Scientist: The binder covers a largely hydrophobic patch of the target, formed by an exposed strand, a helix near the C-terminus and the loop leading into that helix. The target is the preprotein translocase subunit SecB from Methanimicrococcus, and the binder is a nanobody, numbered sequentially along its chain.

Target sequence: MFKKCRLLNHSLRRLEYEYNPVAGAVNMQIKTGTNVKVPIGDLSKPCILEYMIEINSDDGSLNLKCISVFQFKVDGNSNDYDVEDLRKHVTENASPIAYKKMSDIVKTITGYSNSNPFNLPTYQMIMKGQNGTK

Starting nanobody: QVQLVESGGGLVQAGGSLRLSCAASGYIDDDYILGWFRQAPGKEREGVAAMFPAFGFTLYADSVKGRFTISRDKGKNTVYLQMDSLKPEDTATYYCAATHADSSDKEYDHWGQGTQVTVSS

Predicted structure:
């Protein structure tokens, strides 16, 4: 039914970054979130994926929040689809692409600090941490 | 082979605290992803907390953020879940899990047997 998600547009909407250097290693908490809006009955129209990444250090010395809106074209055979199936397809197939783009932003921004730039866990690792099956 | 055994579950009143332990019998280094999951009766299992030692990151479910803390003692080969400000909604069987970061599988490779946590009103 649904095939490839192609990235059409990426718009950075919100970037908050506060960093107060401290001595020693500090553990970071990561949180991600998505919100998906899809067309009804017309797959030629773009799907919208809002992606959020939030990073906070355990001691409060670093806080980062990044929100982007992505537009995707979803390839498919029919306009006769269930909206929830399309939303699930976008969530599962566009999110890895969006996460990679967001990870690059985080690495770039944190690279201006006195700490090493952040290399985030991969999308697959984040999903395992959130949704492990058994 | 890694084998995981949870302990520390029990009955506690709302607002109380518990600390779960997960003893591993095989070597777990920084290349593992470590997680705690829970399953309440009639519900699907959900991720509670994860840590990514190689990256220095942790991740929490929204429902437990600020109340639960995942950690480990590398020397004791043990993963912990400190649970504070417990609510009746936290009642579940809690599972420790570990998987190698290089694994291409979407599932964790190693799971404990689970330990019951019951939070009374």
């Amino acid at each position: 039914m649904f095939k490839k998600c192609r990235l059409l547009n990426h718009s950075l909407r919100r970037l908050e970054y506060e960093y107060n250097p401290v001595a020693g290693a500090v553990n970071m908490q990561i949180k991600t979130g998505t919100n998906v809006k899809v067309p009804i009955g017309d797959l030629s129209k773009p799907c919208i994926l809002e992606y959020m990444i939030e990073i906070n250090s355990d001691d409060g010395s670093l806080n980062l929040k990044c929100i982007s809106v992505f537009q995707f074209k979803v390839d498919g055979n029919s306009n006769d689809y269930d909206v929830e199936d399309l939303r699930k397809h976008v969530t599962e197939n566009a999110s890895p692409i969006a996460y990679k783009k967001m990870s690059d932003i985080v690495k770039t921004i944190t690279g201006y600090s006195n700490s090493n730039p952040f290399n985030l866990p991969t999308y697959q690792m984040i999903m395992k941490g959130q949704n492990g099956t058994k | 082979q890694v084998q995981l055994v949870e302990s520390g579950g029990g009955l506690v009143q709302a607002g109380g605290s518990l600390r779960l332990s997960c003893a591993a019998s095989g070597y777990i280094d920084d290349d593992y992803i470590l997680g705690w999951f829970r399953q309440a009766p009639g519900k699907e299992r959900e991720g509670v907390a994860a840590m990514f030692p190689a990256f220095g990151f942790t991740l929490y479910a929204d429902s437990v953020k600020g109340r639960f803390t995942i950690s480990r003692d590398k020397g004791k080969n043990t993963v912990y879940l400190q649970m504070d400000s417990l609510k009746p909604e936290d009642t579940a069987t809690y599972y420790c899990a570990a998987t190698h970061a290089d694994s291409s599988d979407k599932e964790y490779d190693h799971w404990g047997q689970g330990t019951q946590v019951t939070v009374s009103s």

How do they fit together?

Colleague: Every structure here is a computed model, and every binding outcome is a prediction drawn from those models. The binder's CDR2 pairs its backbone with Met28 and Ile30 of the target strand, while its Phe52, Phe55 and Phe57 gather around the target's Pro121. CDR3 reaches Lys128 on the target helix.

Scientist: The first trial is I33P+F52L+F55Y. What is the expected effect on binding?

Colleague: It is expected to diminish binding greatly, and the variant has no reliable pose. The binder's Ile33, Phe52 and Phe55 all start out against the target's Met125. Proline constrains the backbone, leucine removes a ring and tyrosine adds a hydroxyl, so any of them might disturb that cluster.

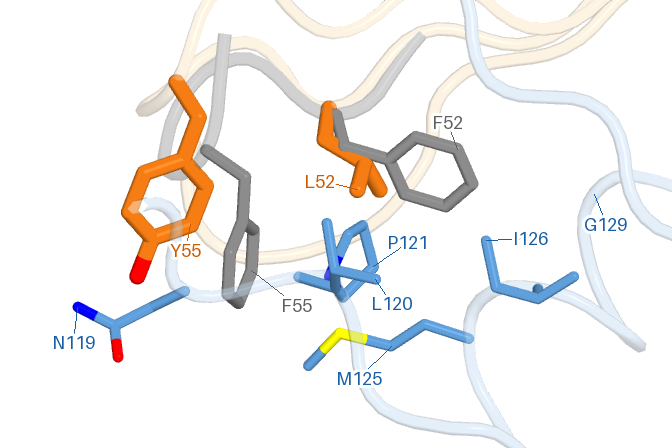
F52L and F55Y laid onto the earlier pose near the target's Pro121 and Met125, with old side chains gray, new ones orange and target residues blue. In every panel, a dashed line is a polar contact in that particular model; a bond that most other predictions lack is treated as absent in the text.

Scientist: Does G56R+F57Y+Y108L retain, exceed or fall short of the starting design's binding?

Colleague: It is predicted to fall far short, with its placement uncertain. The binder's Gly56 bonds to the backbone of the target's Met28, Phe57 fills a hydrophobic pocket beside it, and Tyr108 bonds to the backbone of the target's Lys128. Leucine cannot make that last bond, but the three effects are inseparable.

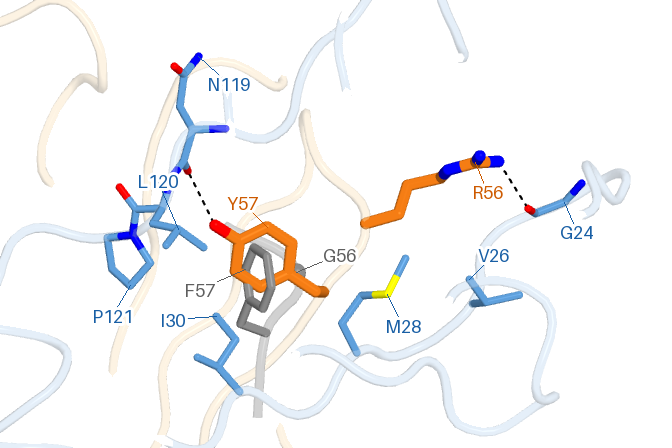
G56R and F57Y near the target's Met28, Ile30 and Pro121.

Scientist: I need something at least as good as the start. Does K106L clear that bar?

Colleague: No, it falls far below in the prediction, and no dependable complex emerges. The binder's Lys106 only grazes the target's Lys128, so the contacts don't explain such a large drop.

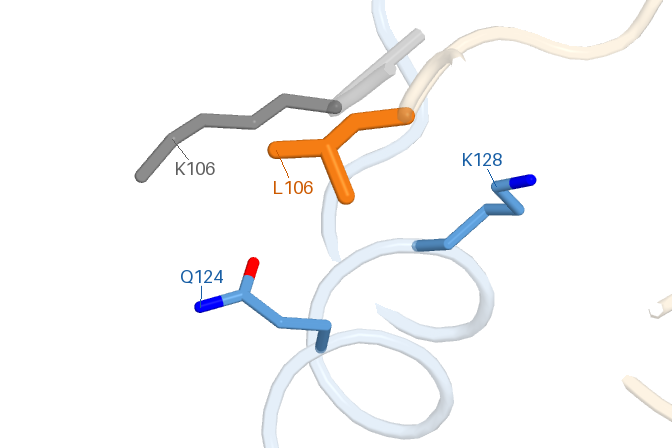
K106L beside the target's Gln124 and Lys128.

Scientist: Does F57K hold the target more tightly?

Colleague: Seemingly not; its modelled grip loosens sharply and the pose becomes unreliable. The binder's Phe57 sits among the target's Met28, Ile30, Ile55, Phe118, Leu120 and Pro121. Lysine would bring a charge into that oily pocket with nothing to offset it, which probably accounts for the loss.

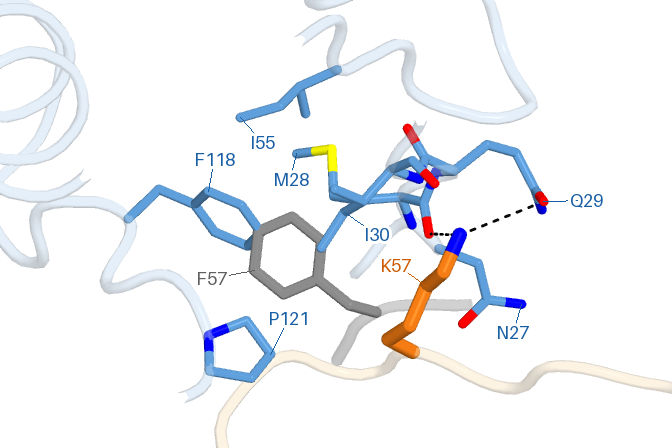
F57K among the target's Met28, Ile30, Phe118 and Pro121.

Scientist: Should I expect G56A+F57Y+Y108W to boost binding?

Colleague: No, expect a steep decline, with no trustworthy pose. Alanine restricts the binder's backbone where it meets the target strand, tyrosine brings a hydroxyl to the pocket, and tryptophan adds bulk by the target's Lys128 and Gly132. Both variants with F57Y fare badly, though neither isolates it.

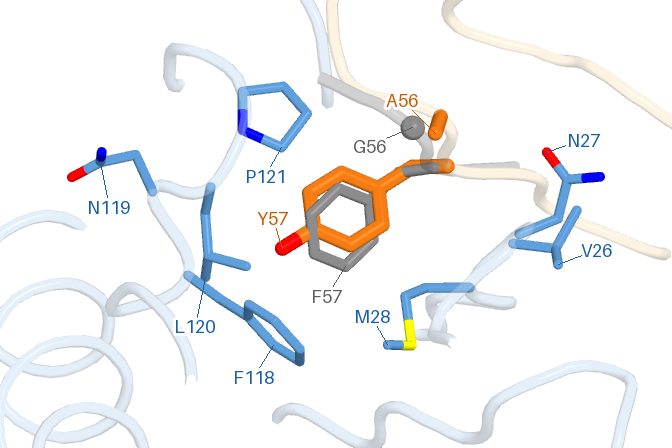
G56A and F57Y near the target's Met28, Phe118 and Pro121.

Scientist: What should I33Q+G56H+L59W do to binding?

Colleague: It is predicted to weaken it severely, leaving the docking unresolved. The binder's Leu59 fits between the target's Ile30, Ile126 and Gln130, where tryptophan may be too large. Glutamine also puts a polar group by the target's Met125, and histidine adds a ring at the strand pairing.

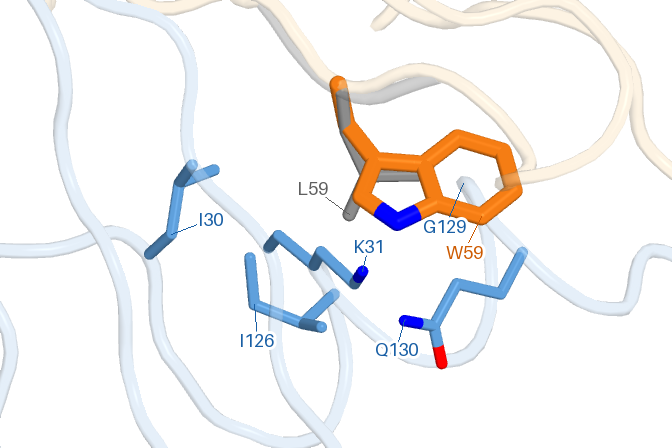
L59W laid onto the earlier pose, near the target's Ile30, Ile126 and Gln130.

Scientist: Where does I33K+F55E+A101I stand against the start?

Colleague: Its computed binding falls far short, and its position is uncertain. The binder's Ile33 and Phe55 both cover the target's Met125, and Phe55 also meets Leu120 and Pro121. Charges plausibly suit that nonpolar surface poorly. The binder's Ala101 only brushes the same methionine, and its share is unknown.

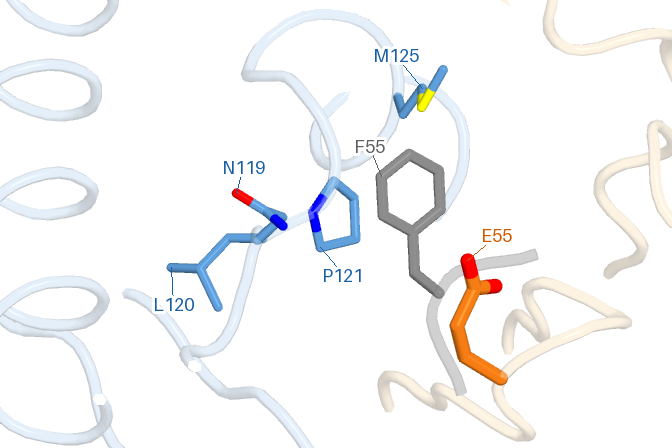
F55E laid onto the earlier pose, near the target's Leu120, Pro121 and Met125.

Scientist: Is A50Q+F52M+L59H at least a match for the start?

Colleague: No, it is predicted to be much weaker, without a credible pose. The binder's Ala50 lies against the target's Gly129, probably leaving little room for glutamine. The binder's Phe52 and Leu59 both touch the target's Ile126, and flexible methionine or polar histidine may cover it less well.

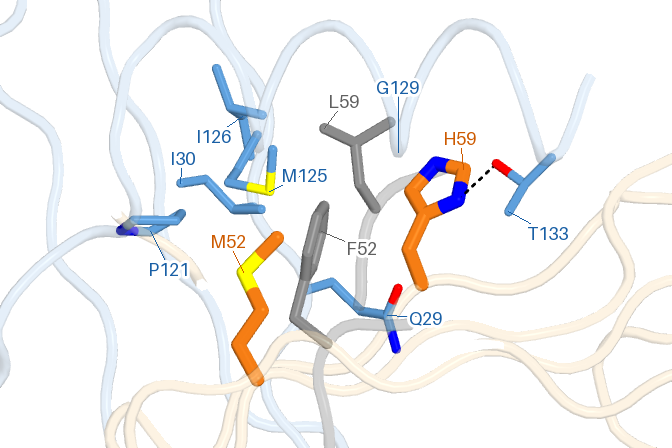
F52M and L59H near the target's Ile30, Met125 and Ile126.

Scientist: Does T58S+D105P+Y108H give a tighter hold?

Colleague: Seemingly not; the predicted hold is far looser, and the complex is poorly defined. The binder's Thr58 hydrogen-bonds to the target's Asn27, Met28 and Ile30, while Asp105 and Tyr108 bond to the target's Lys128. Serine keeps a hydroxyl, but proline could reshape CDR3 and histidine has less reach than tyrosine. The starting design remains the best so far.

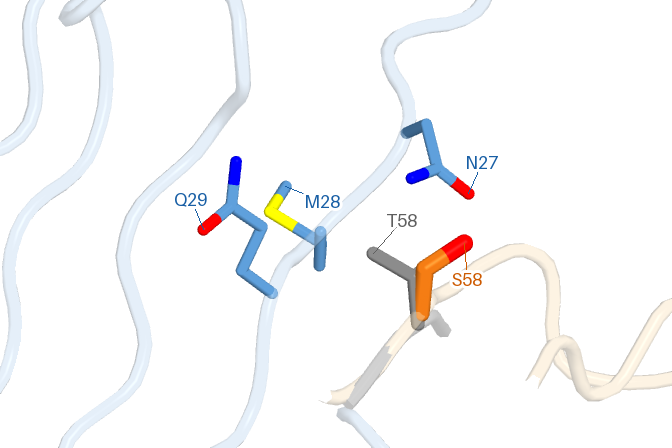
T58S laid onto the earlier pose, beside the target's Asn27, Met28 and Gln29.

Scientist: Is a boost likely from F57L?

Colleague: Yes, the prediction shows a clear boost. Leucine at binder position 57 keeps the target's Met28 and Pro121 but gives up the ring's other pocket contacts. Meanwhile the binder's Leu59 shifts from the target's Ile126 to Gly129, and its Glu107 moves off the target's Thr133. Lost contacts don't explain a gain, but a smaller side chain that is still nonpolar may sit more comfortably. F57L is carried forward as the best design so far.

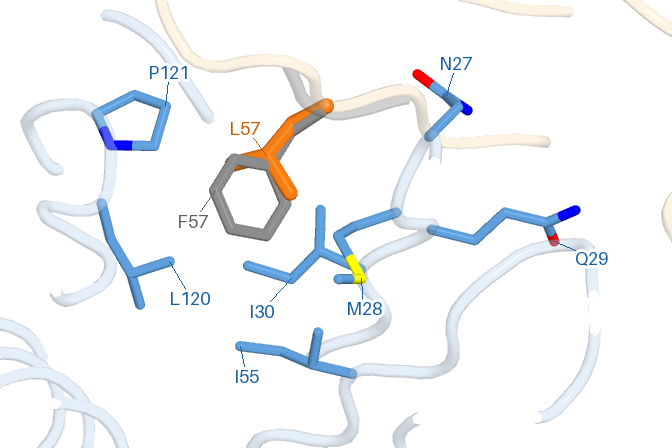
F57L near the target's Met28, Ile30 and Pro121.

Scientist: On that design, what effect is expected from E107D?

Colleague: Essentially none on predicted binding. The binder's Glu107 skims the target's Lys128 and Gly132, and the shorter aspartate skims only Lys128. The binder's Leu59 also loses the target's Gly129. Keeping the charge at a peripheral position seems to matter little, and the edit is not kept.

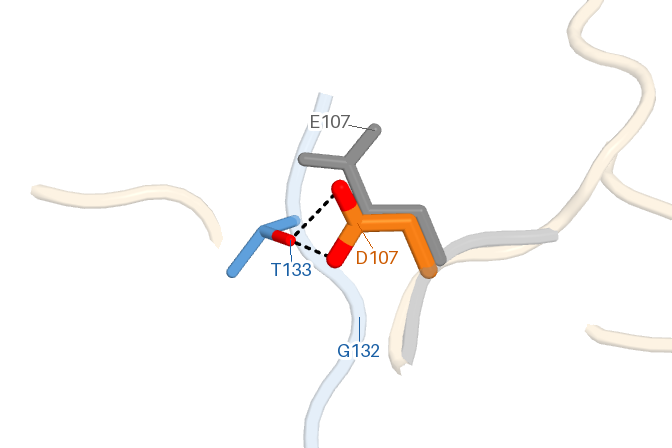
E107D near the target's Gly132 and Thr133.

Scientist: With F57L in place, does K106L exceed, retain or fall short of the best design so far?

Colleague: It falls short in the prediction, though this time it has a defined pose. The binder's Lys106 rests against the target's Lys134, whereas leucine meets Gln124, and the binder's Thr58 loses its bond to the target's Asn27. Leucine does worse in both backgrounds, perhaps because this edge position suits a polar side chain. Lysine stays.

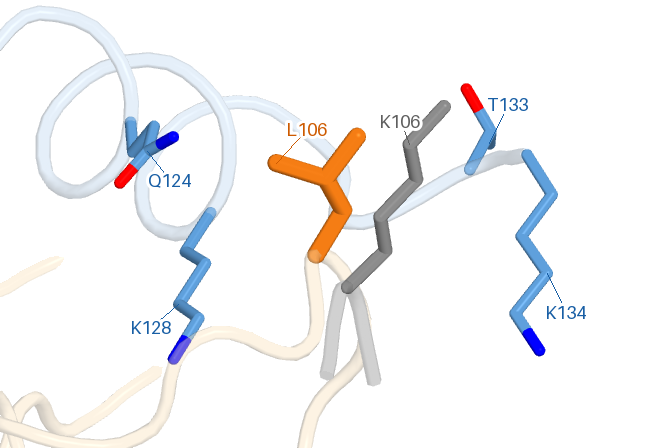
K106L near the target's Gln124 and Lys134.

Scientist: Does T58S+T99D+E107D reach the bar set by the best design so far?

Colleague: Yes, it roughly matches it in predicted binding. In the binder, Ser58 keeps the backbone pairing but loses threonine's other hydrogen bonds, Asp99 adds a salt bridge to the target's Lys128, and Asp107 bonds to the target's Thr133. The binder's Ser103 also drops its bond to that lysine. Gains and losses may cancel, and none of these edits is kept here.

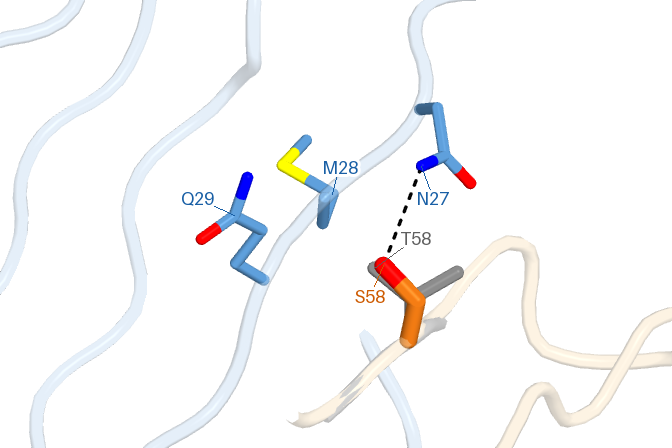
T58S beside the target's Asn27, Met28 and Gln29.

Scientist: Does F52L+F55Y+D105V grip more tightly?

Colleague: Seemingly not; the modelled grip is much weaker, and the binder sits differently. Its Leu52 keeps only the target's Ile126, losing Pro121 and Met125. Its Tyr55 leaves Met125 and reaches the target's Ile30, Tyr51 and Tyr99. Its Val105 touches the target's Met125 in place of the old bond to Lys128. The two phenylalanines may help set the pose, though neither is tested alone.

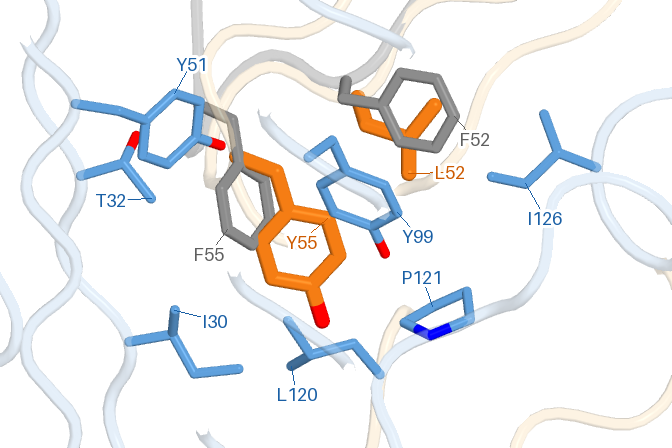
F52L and F55Y, with the old binder laid onto the new pose, near the target's Tyr51, Pro121 and Ile126.

Scientist: Should I expect better binding from S103I?

Colleague: No, expect a large decline, with no convincing pose. The binder's Ser103 bonds to the target's Lys128 through its backbone, but an earlier variant loses that bond with no net penalty. So the contact alone doesn't explain it; a bulky, branched side chain may distort CDR3.

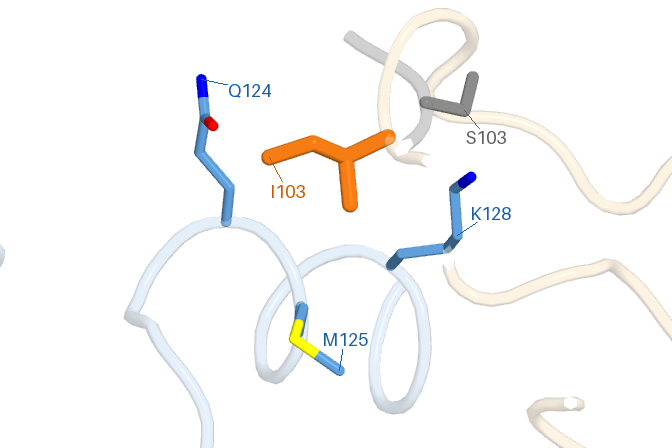
S103I near the target's Gln124, Met125 and Lys128.

Scientist: What is the expected effect of G56N+T99D+D105G?

Colleague: It is expected to enhance binding. The binder's Asn56 keeps the backbone bond to the target's Met28, and neighboring Leu57 gains a backbone bond to the target's Asn27 and contact with Ile30. In CDR3, Gly105 retains the backbone bond to the target's Lys128, while Asp99 adds a salt bridge that threonine could not make. That bridge also appears in a variant with no net gain, so it cannot take sole credit. All three edits join F57L in the best design so far.

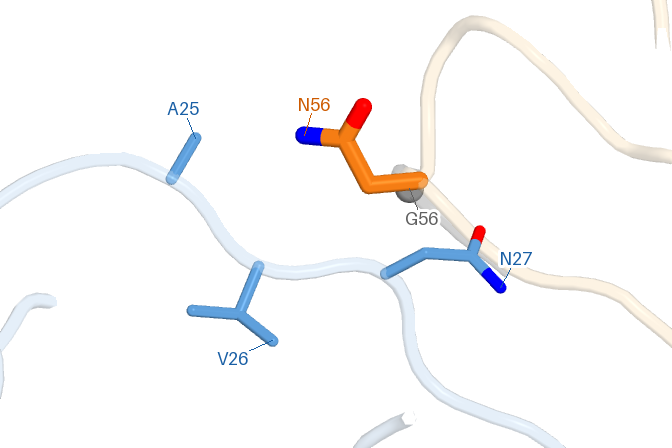
G56N near the target's Ala25, Val26 and Asn27.

Scientist: How does A101I compare with that design?

Colleague: Its predicted binding falls short. The binder's Ala101 now nestles against the target's Met125, yet the larger isoleucine hardly reaches it. The binder's Tyr108 trades its bond to the target's Lys128 for a backbone bond with Gly132. Its Trp111 gains the target's Thr133, and its Phe55 loses the target's Asn119. The extra bulk seems to shift the loop, so alanine stays.

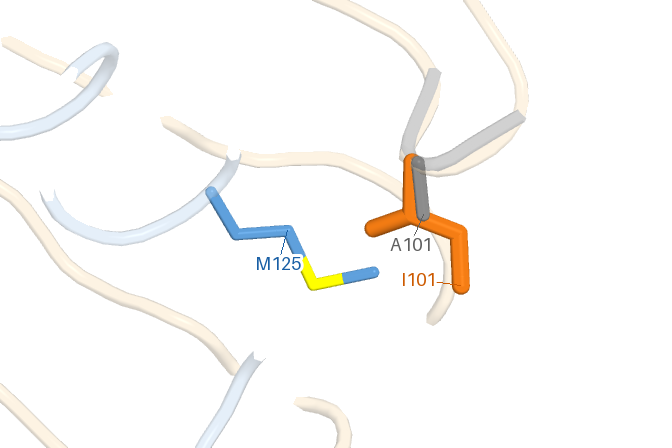
A101I beside the target's Met125.

Scientist: Which design is best overall?

Colleague: The one carrying G56N+F57L+T99D+D105G. It is predicted to bind far better than the start, with a confidently modelled interface.

Final nanobody: QVQLVESGGGLVQAGGSLRLSCAASGYIDDDYILGWFRQAPGKEREGVAAMFPAFNLTLYADSVKGRFTISRDKGKNTVYLQMDSLKPEDTATYYCAADHADSSGKEYDHWGQGTQVTVSS

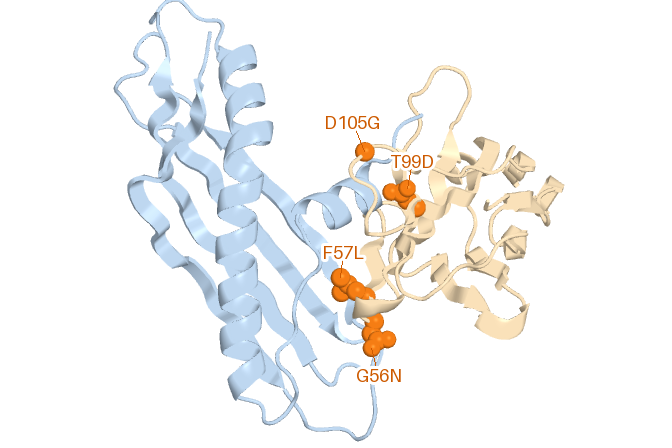
The final complex, with the target pale blue, the binder pale orange and the side chains that differ from the start as orange spheres.

Scientist: So what does this target want from a binder?

Colleague: The predictions favor backbone pairing from binder positions 56 to 58 along the target's Asn27 to Ile30, with a nonpolar side chain at 57. There leucine does better than phenylalanine, and lysine much worse. They favor keeping the binder's Ile33, Phe52 and Phe55 over the target's Met125, with small Ala50 and hydrophobic Leu59 nearby, although those positions are only changed in groups.

Around the target's Lys128, the favored design has an acid at binder position 99, a backbone bond from glycine at 105 and tyrosine at 108. Position 107 tolerates either acid. The predictions argue against charges on the hydrophobic patch, and against replacing the binder's Ala101, Ser103 or Lys106 with branched hydrophobic side chains.